Designing an antibody Fv against a Rhodococcus DUF3263 protein

The starting design is an antibody Fv, modelled against a largely helical surface of a DUF3263 domain-containing protein from Rhodococcus. All structures and binding effects described here are computed, not measured.

Target: MMKRHDKELADFALRWLPFGGPTEEDILVNFGITKEQFHFRIRRMVDVYPESELGRALLRRLQAKAAVEANARFEQVQ

Starting design: VH: EVQLVESGGGLVKPGGSLKLSCTASGFTFSNYDMSWVRQTPEKRLEWVAFIFGGSGKTYYPDTVKGRFTISRDNAENTLYLQMSSLKSEDTAIYYCARDDINYFEYWGLGTTLTVSS VL: DIQMTQSPSSLSASLGGRVTITCKASQDISILLAWYQHKPGKGPRLLIHYAKTLQPGIPSRFSGSGSGRDYSFSISNLEPEDVATYYCLQVQNSFSFGAGTKLELK

Co-folded model of the target and the binder:
Amino acid sequence: MMKRHDKELADFALRWLPFGGPTEEDILVNFGITKEQFHFRIRRMVDVYPESELGRALLRRLQAKAAVEANARFEQVQ
Amino acid sequence: EVQLVESGGGLVKPGGSLKLSCTASGFTFSNYDMSWVRQTPEKRLEWVAFIFGGSGKTYYPDTVKGRFTISRDNAENTLYLQMSSLKSEDTAIYYCARDDINYFEYWGLGTTLTVSS
Amino acid sequence: DIQMTQSPSSLSASLGGRVTITCKASQDISILLAWYQHKPGKGPRLLIHYAKTLQPGIPSRFSGSGSGRDYSFSISNLEPEDVATYYCLQVQNSFSFGAGTKLELK
């Protein structure tokens, strides 16, 4: 079971999911927190609710985005 | 009662332009993300445009990027799709859809675009 | 791009029977999959989201399951109003529909 404000963060992340996740600016404007704080809150939510299919889906997507961005940056430097 | 009513379809020659409209009622339009989805003559469904409710940021698949523009008028509860450089493969029934966290929960009845010589 | 392979393309079944439709994604979509029913002259109807969660008002004879890349949708106790085309939709990366399954009654 998910707390109310955790659900708001999760819903926001899901709205952005098809497009690679929310930007730092969008997170700040909507929640007043940093991108790092946002990702920490999502990861903590998955840890508290391990059977949450929503939490697992969000974490998987955020991890996949981070890997893609890291590879793209590496290729640009090469 | 949520209602979405599309209009503006018709017959257009290749290379032409057309603007579709979708009038929304029964919900606070500005609070919702919106999409256009089309059904081809082969009965395939294809997403063609998305617009956020708050930020108004827009997204498109590569097949229509640069040719289609989604926009909204929140004061008029209306969603638009401006289409240009139309091709025969753009022939479809175009649906207005309300996005409820990335699933298309409510749809209109569609408006038909035919692109033919 | 995520490709959705939906099977079968069409099927015919008897009233009161059961059918199963599958969708396979080209990559893991983490249950970010919906099932739609579409009848001519109407907009598509959302039946199931997050692979297995029924929308309010959808009869329990509709069901969904799956994870990772492999998803299934079933209709039990088929009724005449179930004649339609059914589509899966992934929302993990962009939006991709399966090609559809046309269901007919024998």

Binder residues are marked HC (heavy chain) or LC (light chain), and unmarked residues belong to the target. Numbering is sequential along each chain rather than following an antibody scheme.

The heavy chain covers D11, L14, R15, W16 and the loop residues P18 and F19, forming salt bridges from HC D33 to R15 and HC K57 to D26. The light chain shares that loop and extends over L17 and the helical stretch from E53 to R61, where LC K52 pairs with E53 and LC D28 with R60. Each trial alters the baseline, the best design so far, and is compared with it.

Trial 1. Is binding lost with LC Q92N?

Result: No, it is predicted to be preserved. This CDR-L3 position keeps its backbone hydrogen bond to R61, while the shorter side chain stops packing against that arginine, apparently at little cost. The baseline stands.

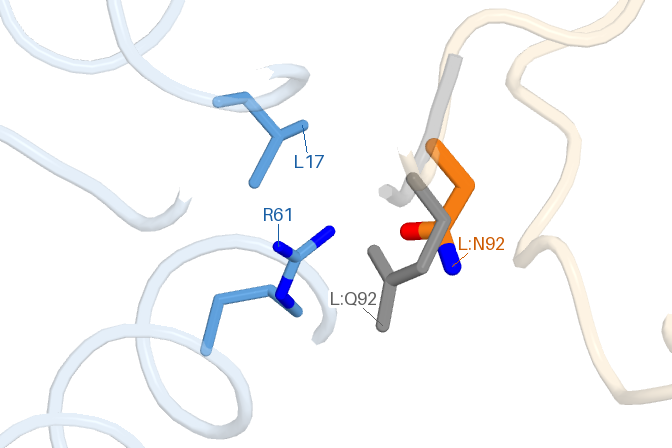
LC Q92N near L17 and R61, with the old side chain gray, the new one orange and target residues blue. In every panel, a dashed line is a polar contact in that particular model; only those that persist from model to model count as bonds in the text.

Trial 2. Do HC F50L and HC N102Y together improve affinity?

Result: No, predicted affinity drops sharply, and both are discarded. In the baseline, HC F50 in CDR-H2 rests against F19, while HC N102 in CDR-H3 hydrogen-bonds to the L14 backbone and touches P18. The variant cannot be placed reliably, so its contacts are unknown and neither substitution can be singled out.

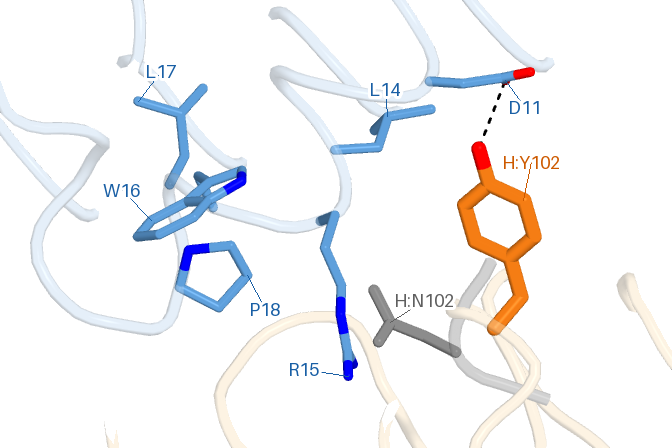
HC N102Y with L14, R15, P18 and neighbouring target residues.

Trial 3. Is the HC K57M variant a weaker or stronger partner?

Result: Weaker, the model suggests. The CDR-H2 lysine lies against W16 and forms a salt bridge with D26. Methionine, similar in length but uncharged, holds neither contact, so the charge probably anchors this side chain. The LC Q92 bond to R61 also disappears. Lysine stays.

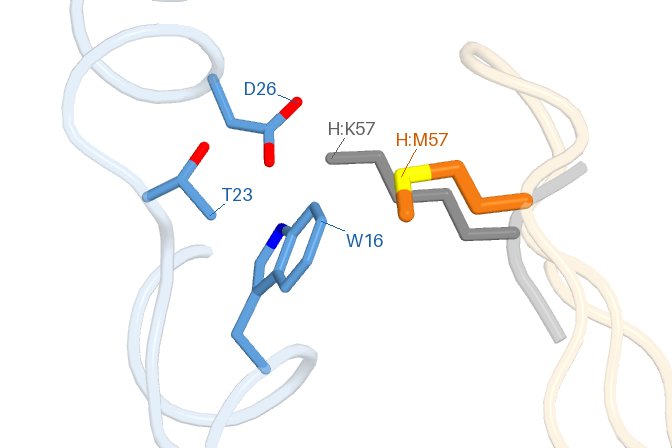
HC K57M beside W16, T23 and D26.

Trial 4. How does binding shift, if at all, with HC I101N and LC I31Y?

Result: It is predicted to shift downward. HC I101 in CDR-H3 normally packs against D11, L14 and R15, and LC I31 in CDR-L1 against E53. One becomes polar and the other bulky, but no dependable pose emerges to show which matters. Both isoleucines remain.

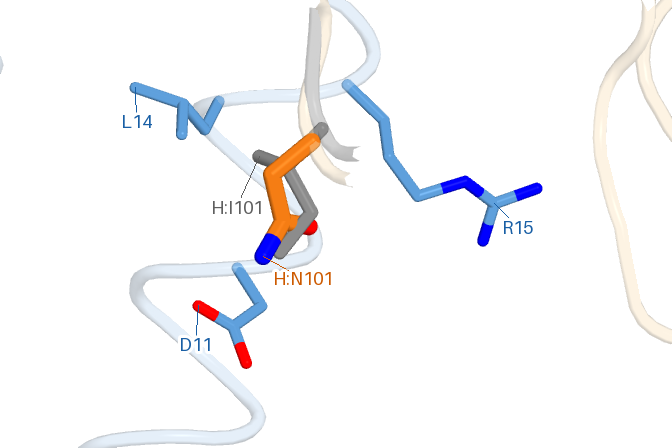
HC I101N beside D11, L14 and R15.

Trial 5. What does LC S94F do to recognition of the target?

Result: Modelled recognition looks essentially the same. This CDR-L3 position keeps its backbone-to-backbone hydrogen bond with P18. The new ring reaches F19, but framework residue HC W47 loses its contact there, perhaps an even trade. The baseline is unchanged.

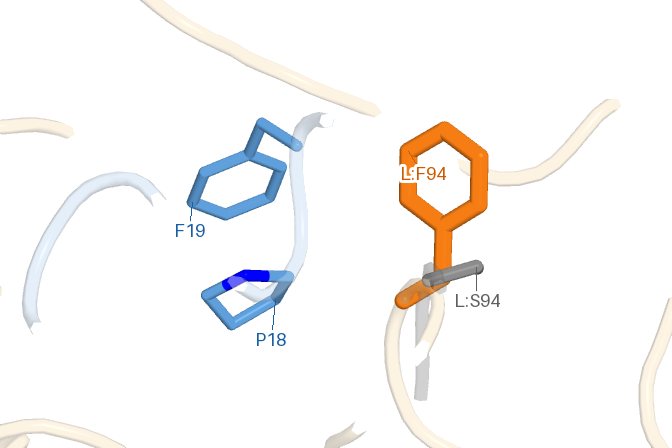
LC S94F next to P18 and F19.

Trial 6. Is binding lost with LC S30D?

Result: No, predicted binding is gained. The CDR-L1 serine touches A57 and hydrogen-bonds to R60. Aspartate keeps the A57 contact, packs against R61 and forms salt bridges with both arginines. A negative charge seems to suit this basic patch, even though LC Q92 loses its backbone bond to R61. This becomes the baseline.

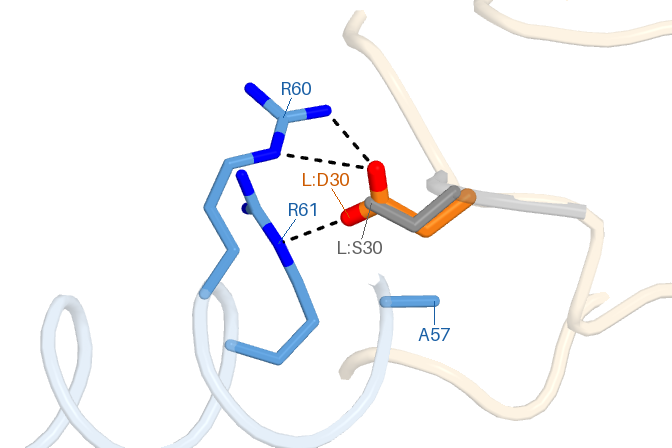
LC S30D with A57, R60 and R61.

Trial 7. Does combining LC D30N with LC L32D improve affinity?

Result: No, computed affinity drops. Within CDR-L1, neutral LC N30 gives up both salt bridges and merely packs against R60. LC D32 gains a bridge to R61 but abandons leucine's hydrophobic contact with L17, and LC I31 leaves E53. Moving the charge apparently fails to repay these losses, and the pair is dropped.

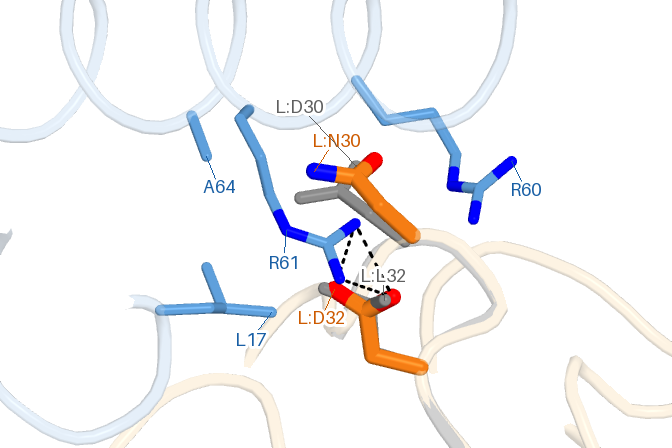
LC D30N and LC L32D near L17, R60 and R61, with the old binder laid onto the new pose.

Trial 8. Do HC Y59L and LC V91Y make a weaker or stronger partner?

Result: Weaker, by prediction, so neither is kept. HC position 59 in CDR-H2 still packs against F19, and LC position 91 in CDR-L3 still only grazes P18. The contacts do not explain the decline.

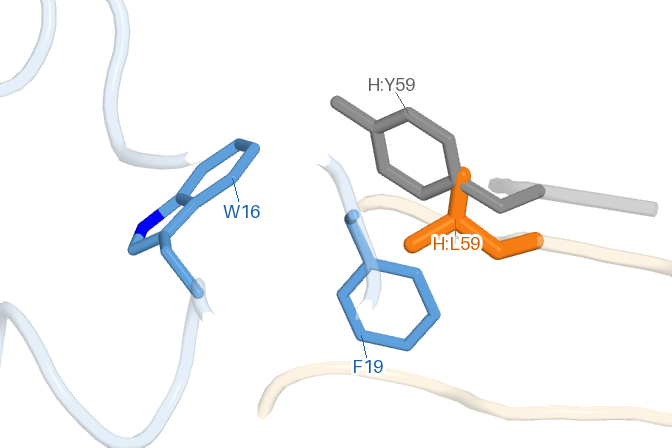
HC Y59L beside W16 and F19.

Trial 9. Which way, if any, does binding shift with LC I31H?

Result: It shifts steeply downward in the model. Isoleucine packs against E53, whereas histidine loses that contact and only brushes R60. This CDR-L1 site may prefer a compact aliphatic group to a ring, which would also fit the tyrosine in trial 4. Isoleucine stays.

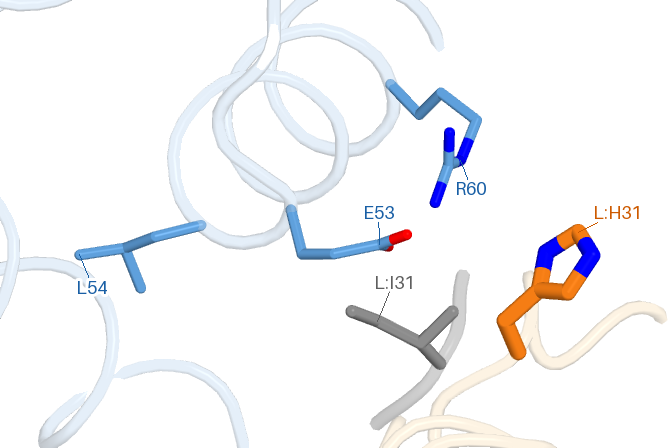
LC I31H with E53, L54 and R60.

Trial 10. How do HC F50Y and HC I101F affect recognition?

Result: Predicted recognition suffers. HC Y50 still meets F19, but HC F101 retains only D11, losing isoleucine's contacts with L14 and R15. A poor fit for that ring is plausible, though the added hydroxyl on HC Y50 could also contribute. Neither is carried forward.

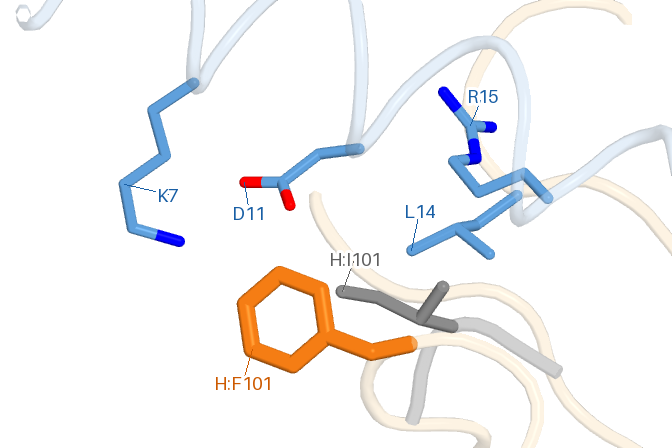
HC I101F with K7, D11, L14 and R15.

Trial 11. Is binding lost with LC F95K?

Result: No, the model predicts a gain. The CDR-L3 phenylalanine packs against P18 and F19, while lysine only skims them and forms no salt bridge with the target. These contacts offer no explanation for the improvement. LC K95 joins the baseline.

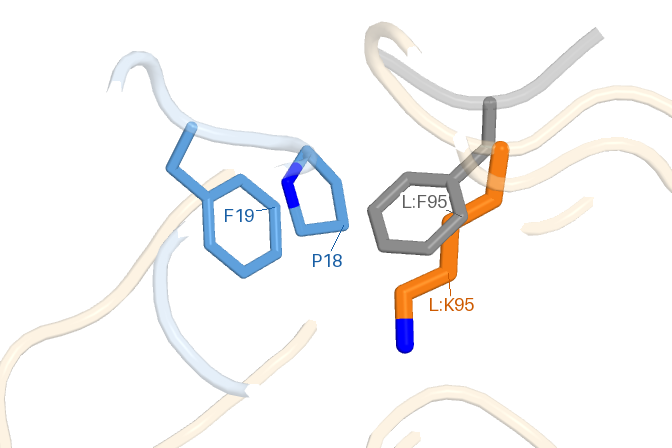
LC F95K next to P18 and F19.

Trial 12. Is affinity improved by HC Y59H with HC N102H?

Result: No, expected affinity falls a long way. HC H59 keeps F19 but loses tyrosine's contact with W16. HC H102 retains the L14 backbone bond and the P18 contact, adds a bond to the R15 backbone, and packs against R15 and F19. The extra contacts do not translate into a better design, and the baseline holds.

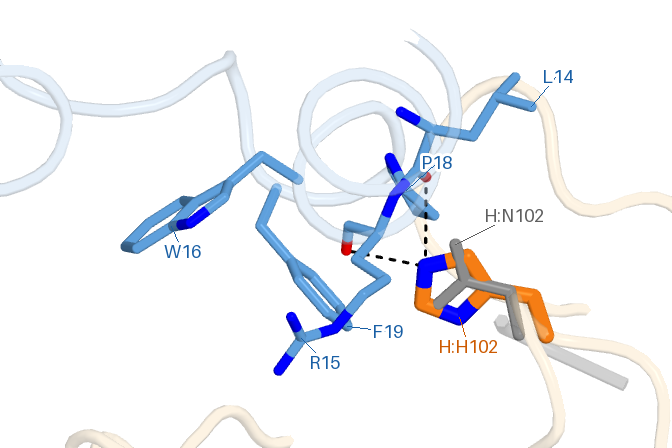
HC N102H among L14, R15, W16, P18 and F19.

Trial 13. Is the HC F52H variant a weaker or stronger partner?

Result: Neither, as far as the model shows. The CDR-H2 phenylalanine packs against R15, W16 and F19. Histidine keeps the first two and hydrogen-bonds to R15. Elsewhere, HC N102 bonds to the R15 backbone, LC D30 packs against R61 and LC K95 against F19. Gains and losses may cancel, and phenylalanine stays.

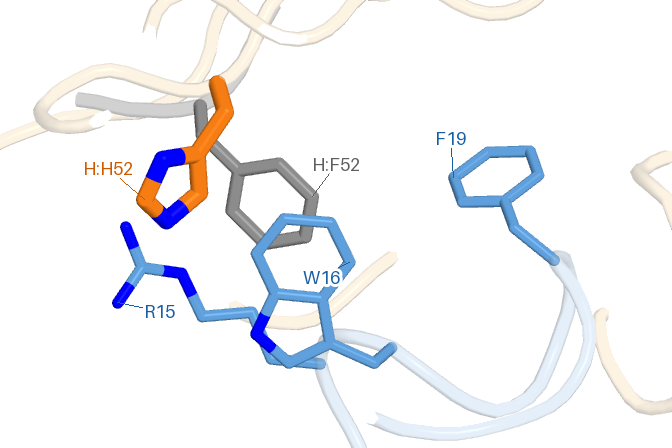
HC F52H with R15, W16 and F19.

Trial 14. How does binding shift, if at all, with HC Y59H and LC L32F?

Result: It is predicted to shift upward. HC H59 again keeps F19 and loses W16. In CDR-L1, LC L32 by now only grazes L14, L17 and L54, whereas phenylalanine packs against L14, L17 and A57, and neighbouring LC I31 gains L54 and A57. Fuller coverage of this hydrophobic patch is a plausible cause, though neither substitution is tested alone. Both enter the baseline. Since HC H59 is tolerated here, HC N102H looks the likelier problem in trial 12.

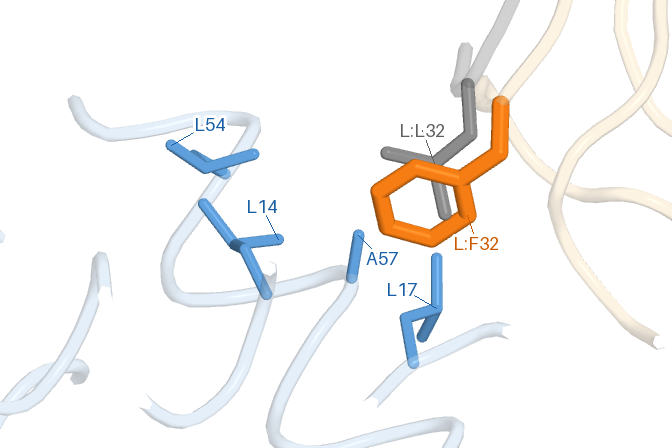
LC L32F among L14, L17, L54 and A57.

Trial 15. What effect does LC S94G have on recognition?

Result: Computed recognition is essentially unchanged. Glycine makes the same backbone hydrogen bond to P18 as serine, suggesting that the main chain does the work here. Serine is retained.

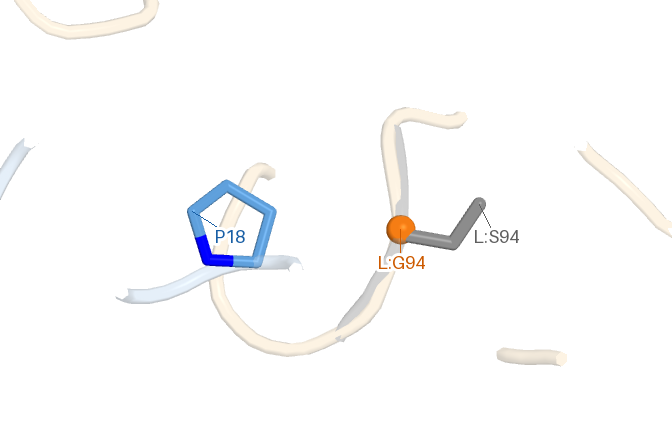
LC S94G beside P18.

Trial 16. Is binding lost with HC K57R and LC S94F?

Result: No, it is preserved in the prediction. Arginine keeps lysine's packing against W16 and D26 and its bridge to D26, adding another to E25. LC F94 keeps the P18 bond and reaches F19, while LC K95 loses P18. With no net benefit, neither is adopted.

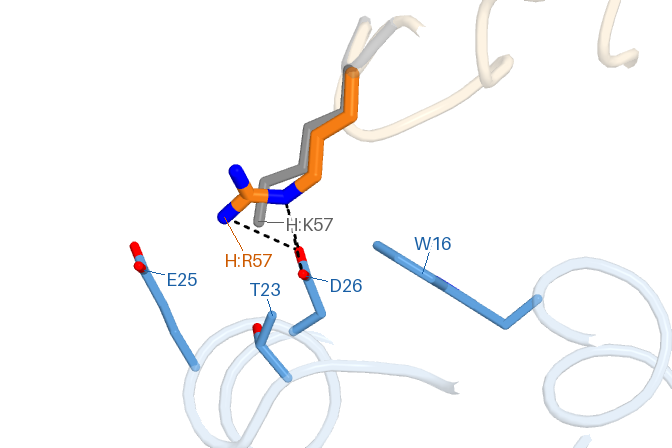
HC K57R with W16, T23, E25 and D26.

Trial 17. Does LC D30E improve affinity?

Result: No, predicted affinity drops. In this baseline, aspartate packs against A57 and forms a salt bridge with R60. Glutamate has the same charge but makes only glancing contact with either, probably because its extra methylene misplaces the carboxylate. Aspartate stays.

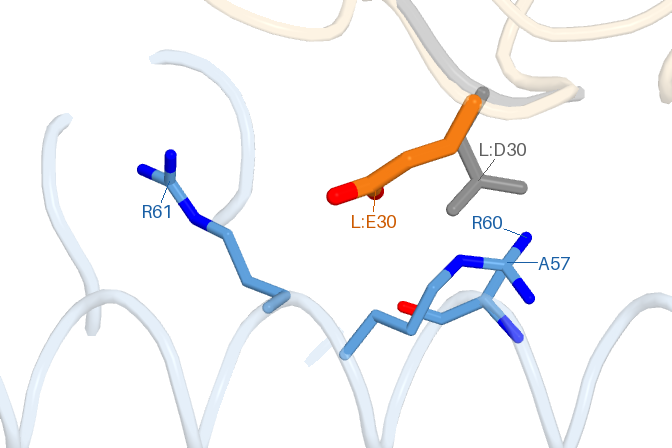
LC D30E near A57, R60 and R61.

The best design is the one from trial 14, carrying HC Y59H, LC S30D, LC L32F and LC F95K. Its predicted binding is far better than the starting design's, and its interface is modelled with confidence.

Final design: VH: EVQLVESGGGLVKPGGSLKLSCTASGFTFSNYDMSWVRQTPEKRLEWVAFIFGGSGKTHYPDTVKGRFTISRDNAENTLYLQMSSLKSEDTAIYYCARDDINYFEYWGLGTTLTVSS VL: DIQMTQSPSSLSASLGGRVTITCKASQDIDIFLAWYQHKPGKGPRLLIHYAKTLQPGIPSRFSGSGSGRDYSFSISNLEPEDVATYYCLQVQNSKSFGAGTKLELK

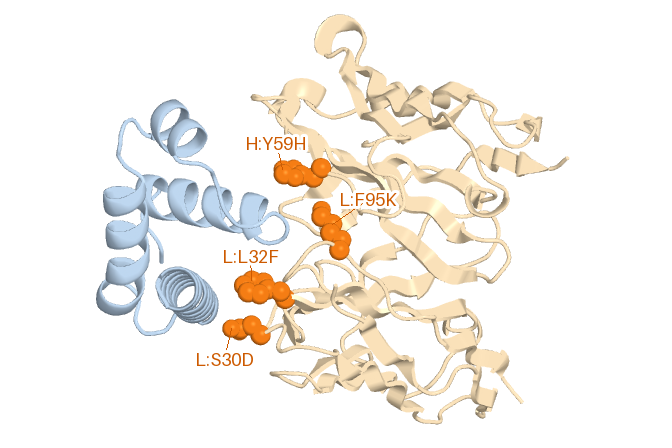
The final complex, with the target pale blue, the binder pale orange and side chains that differ from the start as orange spheres.

Against this target, the predictions favor well-placed charges around a hydrophobic centre. They favor a short acid at LC 30 facing R60, and a positive side chain, lysine or arginine, at HC 57 facing D26. The salt bridges from HC D33 to R15 and LC K52 to E53 persist, though neither is tested.

Over L14, L17, L54 and A57, the predictions favor isoleucine at LC 31 and phenylalanine at LC 32, the latter introduced alongside HC H59. HC W47, HC F50, HC F52 and HC H59 surround F19, while HC I101 and HC N102 hold the helix at L14. Every variant altering HC 50, 101 or 102 fares worse, although each carries a second substitution. LC 94 needs only its backbone bond to P18 and accepts small or large side chains, and lysine is preferred to phenylalanine at LC 95 for reasons that remain unclear.

The predictions argue against removing the charge at HC 57, lengthening the acid at LC 30 or moving it to LC 32, and placing rings at LC 31 or, less certainly, at HC 101 and HC 102.